The target was a tail assembly chaperone from Pseudonocardiaceae, possibly a single domain of it.

Target sequence: MADTIYLKGEGGTVWPHDLPLHEAIEDRLVKGQLVRVAEDGSPFVDEPAEKPLTNKERLQADATALGLDTGGTVAELTERINAKVAELRKQAGELNIDTDELSPAALLAAIDEKLGE

Starting nanobody, numbered sequentially like the target: QVQLVESGGGLVQAGDSLTLSCAASGRTDSIYAMGWFRQHPGKEREFVASIYFFIDRMYYADSVKGRFTISRDDVKNMVYLQMNSLKPEDTAVYYCAALVRLRPFRRPEYADYWGQGTQVTVSS

Here is the predicted structure of the unmutated complex.
């Protein structure tokens, strides 16, 4: 599959570009005449290419995002995460936040945003 | 049913540090958050810092960010305010406050319980 990135010029127009970039486009990037952006023109967040995580690695990522200990078995991690998420959902409900389909990290971020207002 | 007692206030020089403490007693299991407000002479209480216990998130007034740190010892039911790089404009009575309902904690009318206050005076 061809990889595509989005570049914004000094005039503000966002254009898709397939990789690898033409030399002239690379020169403009180096000179700061083009900047990489998301498709909608917002700042680009460099997301690393990722292998699929194992189940345990995914649980450990969730635990880290929730500020929880990442040690122990899959069962111990799952219980720890589920207990934290259940209370976060309760608190989000008290704050009138719709938590449907939010990941544990997104749930925490939504609560954090509401309490920081 | 929650009692809050502040300590640690006093007179210091500009640039000094000071740590305030707040001891909570009573129905402390009902507390969602604790925080600090301050009252300058002739003014209303203003938000300084807060800490929410379950999510372990801290929030600060812009005027104190980078200088003040709120922290907690949940074993001792203590909340602390470490105040560094103190300025004369930090002179105020500092009040500990607690929430027993979950809500934003930036306005004094939202606090459910208050301590008696501790005076902090920063001379130039």
């Amino acid at each position: 599959m061809a990889d595509t990135i989005y570049l914004k010029g000094e005039g503000g127009t966002v254009w898709p570009h397939d990789l690898p970039l033409h030399e002239a486009i690379e020169d403009r990037l180096v000179k700061g005449q083009l900047v990489r952006v998301a498709e909608d023109g917002s700042p680009f967040v460099d997301e690393p290419a990722e292998k699929p995580l194992t189940n345990k690695e995914r649980l450990q990522a969730d635990a880290t995002a929730l500020g929880l200990d990442t040690g122990g078995t899959v069962a111990e991690l799952t219980e720890r995460i589920n207990a934290k998420v259940a209370e976060l959902r309760k608190q989000a409900g008290e704050l009138n936040i719709d938590t449907d389909e939010l990941s544990p990290a997104a749930l925490l971020a939504a609560i954090d945003e509401k309490l920081g207002e | 049913q929650v009692q809050l007692v502040e300590s640690g206030g006093g007179l210091v020089q500009a640039g000094d540090s000071l740590t305030l403490s707040c001891a909570a007693s009573g129905r402390t299991d009902s507390i969602y958050a604790m925080g600090w407000f301050r009252q300058h002479p002739g003014k209303e209480r203003e938000f300084v810092a807060s800490i929410y216990f379950f999510i372990d998130r801290m929030y600060y007034a812009d005027s104190v960010k980078g200088r003040f740190t709120i922290s907690r010892d949940d074993v001792k039911n203590m909340v602390y305010l470490q105040m560094n790089s103190l300025k004369p404009e930090d002179t105020a009575v500092y009040y500990c406050a607690a929430l027993v309902r979950l809500r934003p904690f930036r306005r004094p009318e939202y606090a459910d319980y208050w301590g008696q206050g501790t005076q902090v005076t920063v001379s130039s």

All structures and binding outcomes below were computational predictions, not experimental measurements.

## Round 1: Y59F

Y59F, in the binder's CDR2, was disfavored by the calculation. Y59 had hydrogen-bonded to the target's D112 while packing against L115 and G116. Phenylalanine kept the ring but lacked the hydroxyl, and the model could no longer place the binder reliably. The bond to D112 probably mattered, and the starting design remained the incumbent.

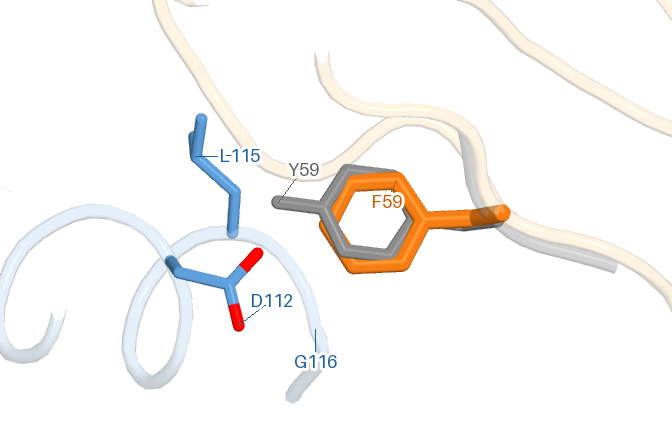
Y59F near the target's D112, L115 and G116, with the old side chain gray, the new one orange and target residues blue. Each close-up shows one of several predicted models, with close polar atoms joined by dashes; the text counts only contacts that most of the models share.

## Round 2: Y32H/R106S

With Y32H/R106S, the modelled interface improved, and both edits were carried forward. In CDR1, Y32 had hydrogen-bonded to the target's E94, whereas H32 only grazed Q91. In CDR3, R106 had brushed the target's G116 and E117, and S106 brushed just E117. These contacts did not explain the gain, and neither edit could be credited alone.

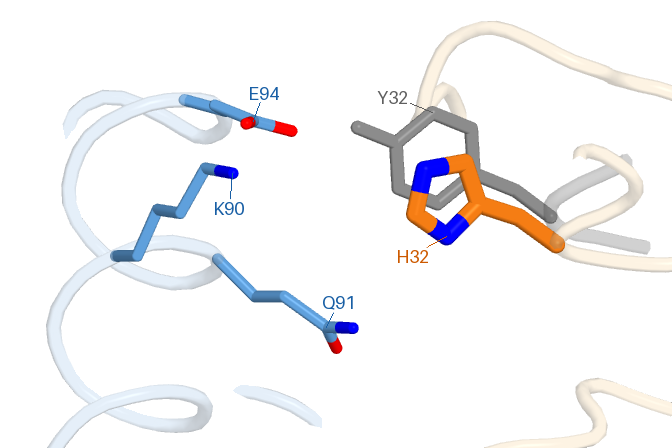
Y32H beside target residues K90, Q91 and E94.

## Round 3: R57N

R57N made the binder far less likely to bind, by the model, and was discarded. R57, in CDR2, had lain against the target's L108 and formed a salt bridge with D112. With asparagine, no dependable pose emerged. Being short and neutral, it presumably replaced neither arginine's charge nor its long stem for packing.

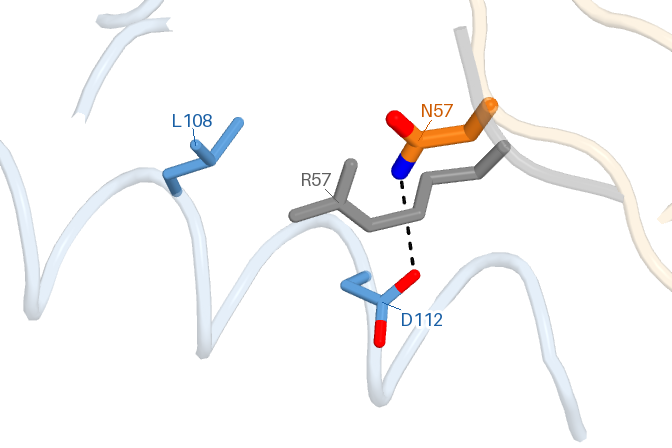
R57N with the target's L108 and D112.

## Round 4: P104Q

The CDR3 edit P104Q was predicted to bind better and joined the incumbent. Proline had only skimmed the target's L95, K114 and L115, while glutamine packed against L115. A longer, more flexible side chain may have reached that leucine more easily.

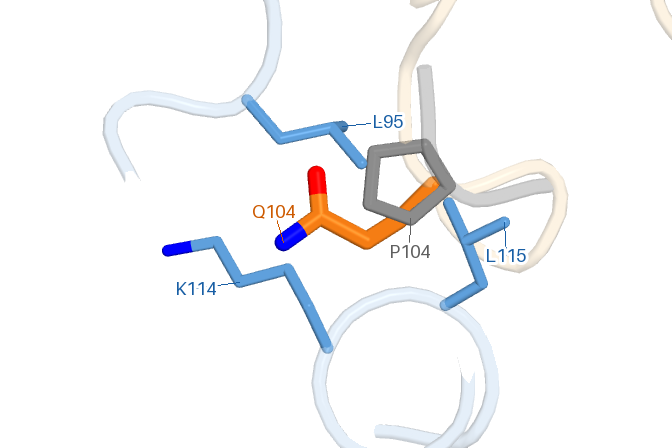
P104Q near L95, K114 and L115 of the target.

## Round 5: Y59L

The modelled interface deteriorated sharply with Y59L, so tyrosine stayed. Leucine could in principle pack against the target's L115, but it had neither a flat ring nor a hydrogen-bond donor for D112, and the binder's placement became uncertain. As in round 1, a purely hydrophobic side chain seemed insufficient.

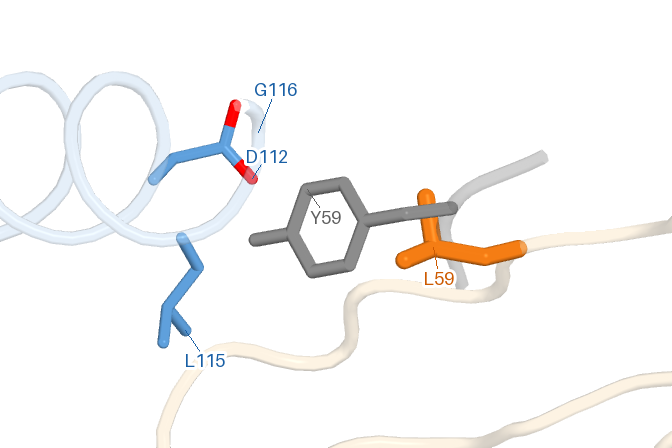
Y59L alongside the target's D112, L115 and G116.

## Round 6: F54I/Q104P

F54I/Q104P was strongly disfavored by the calculation and was dropped. F54, in CDR2, had packed against the target's K84, E87, L88 and Q91, with a backbone hydrogen bond to K84. Isoleucine retained only E87 and Q91. The binder's neighboring I55 left L108 for L88 and Q91, and its Y59 added packing on D112.

Restoring proline at 104 also reduced the L115 packing to a light touch. That reversal undid the predicted gain of round 4, so the loss could not be assigned to F54I alone.

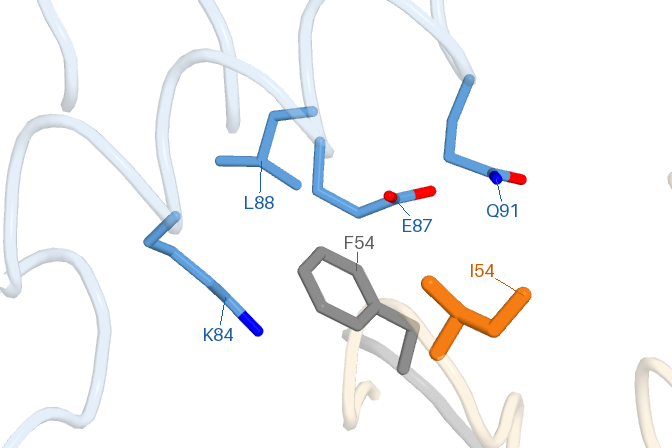
F54I among target residues K84, E87, L88 and Q91.

## Round 7: Y52F/F54L

Y52F/F54L, both in CDR2, was predicted to bind worse, and the incumbent stood. F52 packed against the target's L115 as tyrosine had, and L54 kept all of F54's contacts. The binder even gained a hydrogen bond from H32 to Q91 and packing from L102 to L115. The contacts therefore left the decline unexplained, although leucine may have covered the same surface less fully than a ring.

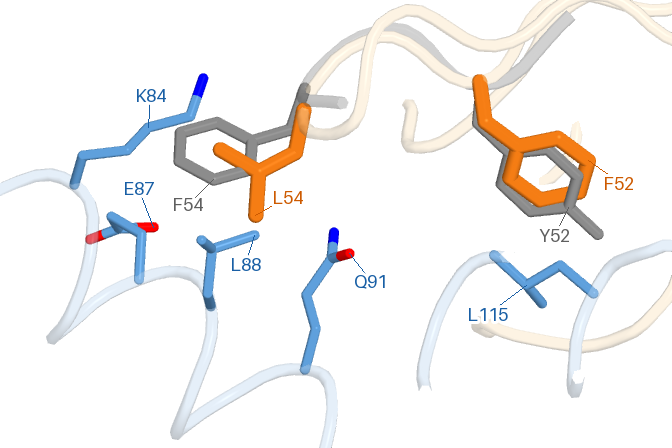
Y52F/F54L with the target's K84, E87, L88, Q91 and L115.

## Round 8: Y52F/Y59S

The model rated Y52F/Y59S less likely to bind, and it was set aside. F52 again held on to the target's L115, but S59 made no lasting target contact. The binder's I55 picked up D112, and its R57 and L102 picked up L115, without making up the difference. Serine's hydroxyl probably sat too close to the backbone to reach D112, though Y52F may have shared the blame.

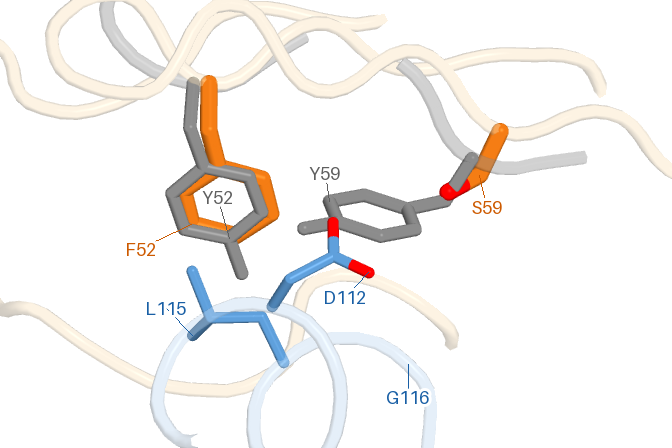
Y52F/Y59S near D112, L115 and G116 on the target.

## Round 9: Q104E

With Q104E, the modelled interface deteriorated, and glutamine was retained. Glutamate gave up packing on the target's L115 to lie against K114 and form a salt bridge with it. Exposed salt bridges often contribute little because water already solvates both charges well, and this one apparently did not repay the lost packing.

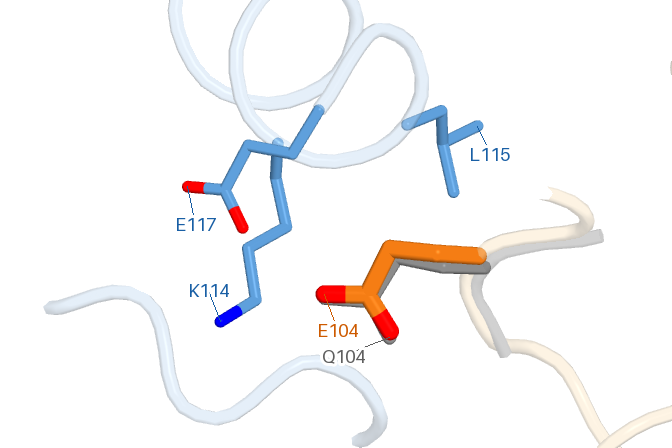
Q104E beside the target's K114, L115 and E117.

## Round 10: Y59H

Y59H was favored by the calculation and became part of the incumbent. Like tyrosine, histidine hydrogen-bonded to the target's D112 and packed against L115 and G116, but it added a hydrogen bond to the D112 backbone. Its compact ring, with two nitrogens, plausibly suited this partly polar site more closely. Elsewhere in the binder, I55 gained packing on D112 and L102 on L115, while F54 lost Q91.

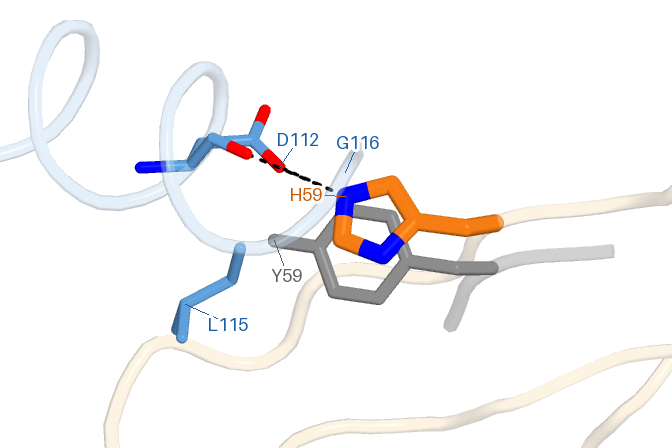
Y59H with target residues D112, L115 and G116.

## Round 11: H59T

H59T was predicted to bind much worse and was not kept. Histidine's hydrogen bonds to the target's D112 and its packing on L115 and G116 gave way to an unsettled pose. Threonine was polar but short. Together with the other variants here, this suggested a need for both a ring and a donor able to reach D112.

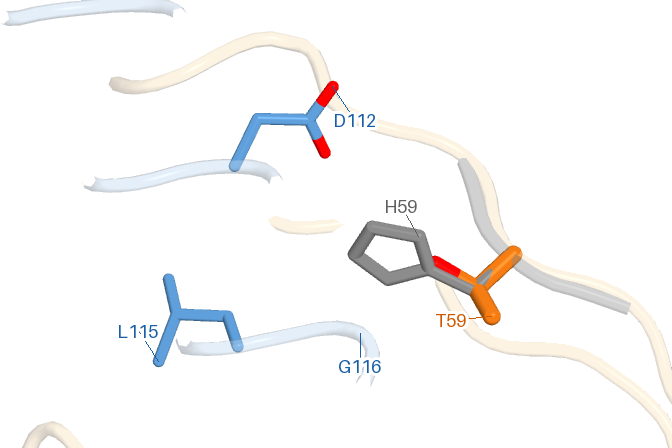
H59T laid onto the incumbent's pose, near the target's D112, L115 and G116.

## Round 12: Q104R/Y110V

The calculation heavily disfavored Q104R/Y110V, both in CDR3, leaving the incumbent unchanged. By now, Q104 both packed against the target's L115 and hydrogen-bonded to the K114 backbone. Arginine kept L115 but moved its hydrogen bond to the backbone of E117, against which it also packed. The binder's H59 lost its bond to the D112 backbone, while F54 regained Q91.

Neither tyrosine nor valine at binder position 110 steadily touched the target. Arginine may have been too long, or valine may have supported the loop less well, but the pairing could not separate these explanations.

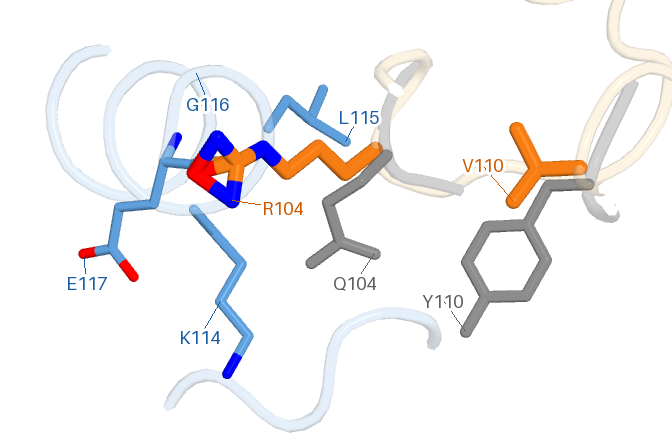
Q104R/Y110V, shown with the target's K114, L115, G116 and E117.

## Round 13: F54N

Under F54N, the modelled interface deteriorated badly, and phenylalanine stayed. The backbone hydrogen bond to the target's K84 survived, as did packing on E87, and asparagine added packing and a hydrogen bond to Q91. Packing on K84 and L88 disappeared, however. This lone edit suggested that covering the leucine and the lysine's hydrocarbon stem was worth more than an extra polar contact.

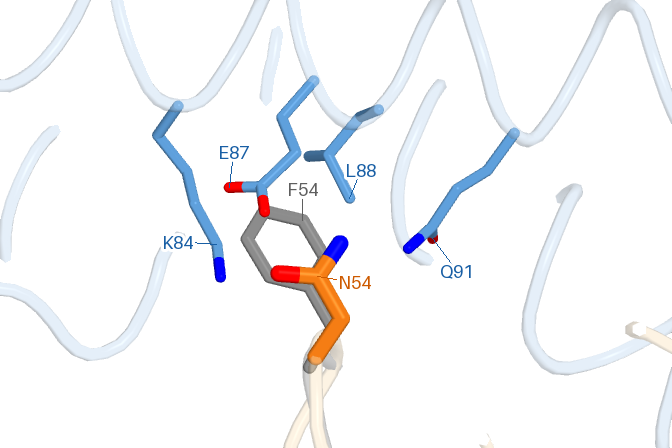
F54N against the target's K84, E87, L88 and Q91.

## Round 14: Y52S/Q104Y

Y52S/Q104Y left the binder much less likely to bind, by the model, and was rejected. Both original residues had packed against the target's L115, and Q104 had also bonded to the K114 backbone. The variant had no trustworthy pose. Shrinking one side chain may have uncovered L115, and enlarging the other may have crowded it.

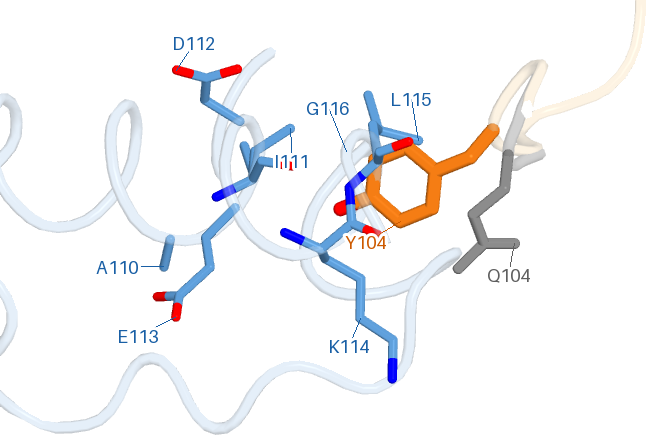
Q104Y laid onto the incumbent's pose, beside target residues A110 through G116.

## Round 15: F54A/F105Y

F54A/F105Y was predicted to bind far worse and was not adopted. The model found no convincing placement. Alanine removed the ring that had covered the target's K84, E87 and L88, whereas F105, in CDR3, had only brushed L115. Given round 13, F54A was the likelier cause, although it was not tested alone.

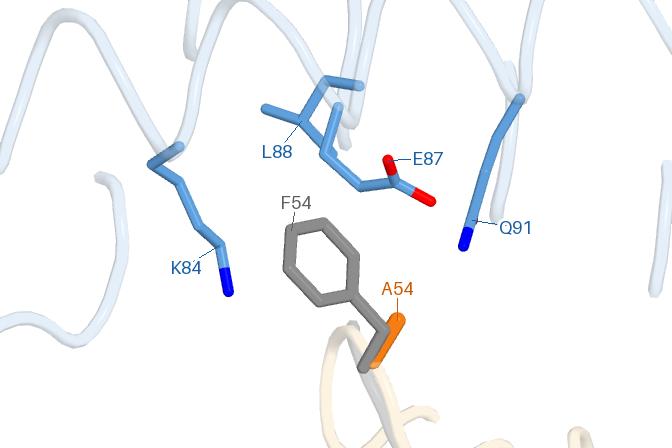
F54A laid onto the incumbent's pose, with the target's K84, E87, L88 and Q91.

## The resulting design

The best design was the incumbent from round 10, carrying Y32H/Y59H/P104Q/R106S. It was predicted to bind far better than the starting nanobody, and its interface was modelled with confidence.

Final sequence: QVQLVESGGGLVQAGDSLTLSCAASGRTDSIHAMGWFRQHPGKEREFVASIYFFIDRMHYADSVKGRFTISRDDVKNMVYLQMNSLKPEDTAVYYCAALVRLRQFSRPEYADYWGQGTQVTVSS

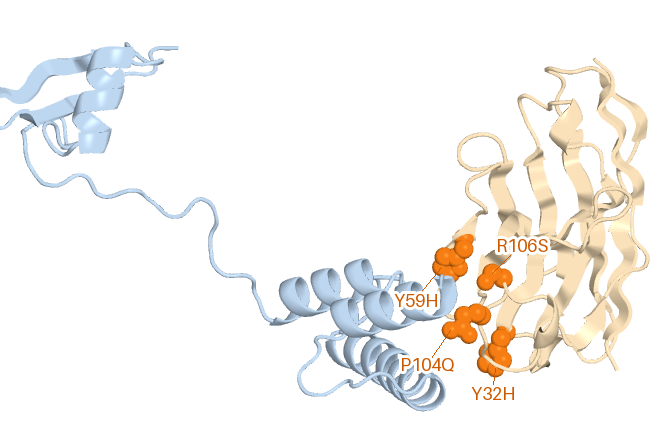
The final complex, with the target pale blue, the binder pale orange and side chains that differ from the start as orange spheres.

## What the predictions favored

The predictions favored an interface carried by CDR2 and CDR3 on a largely helical target surface. Around the target's D112, they favored a long, positive side chain at binder position 57 and a hydrogen-bonding ring at 59, histidine above tyrosine. At 54, they preferred phenylalanine, covering the target's K84, E87 and L88. At 104, they preferred neutral glutamine, which packed on L115 and bonded to the K114 backbone.

The binder's Y52 and L102 also packed against L115, with L102 extending to Q91 and L95, while its I55 covered L108, I111 and D112. Bulky side chains seemed suitable at these positions, although Y52 was never edited alone and the other two were never edited.

The calculations argued against shortening and neutralizing R57, putting short or purely hydrophobic residues at 59, or replacing F54 with something small or polar. They also disfavored trading packing on the target's leucines for a new salt bridge or hydrogen bond.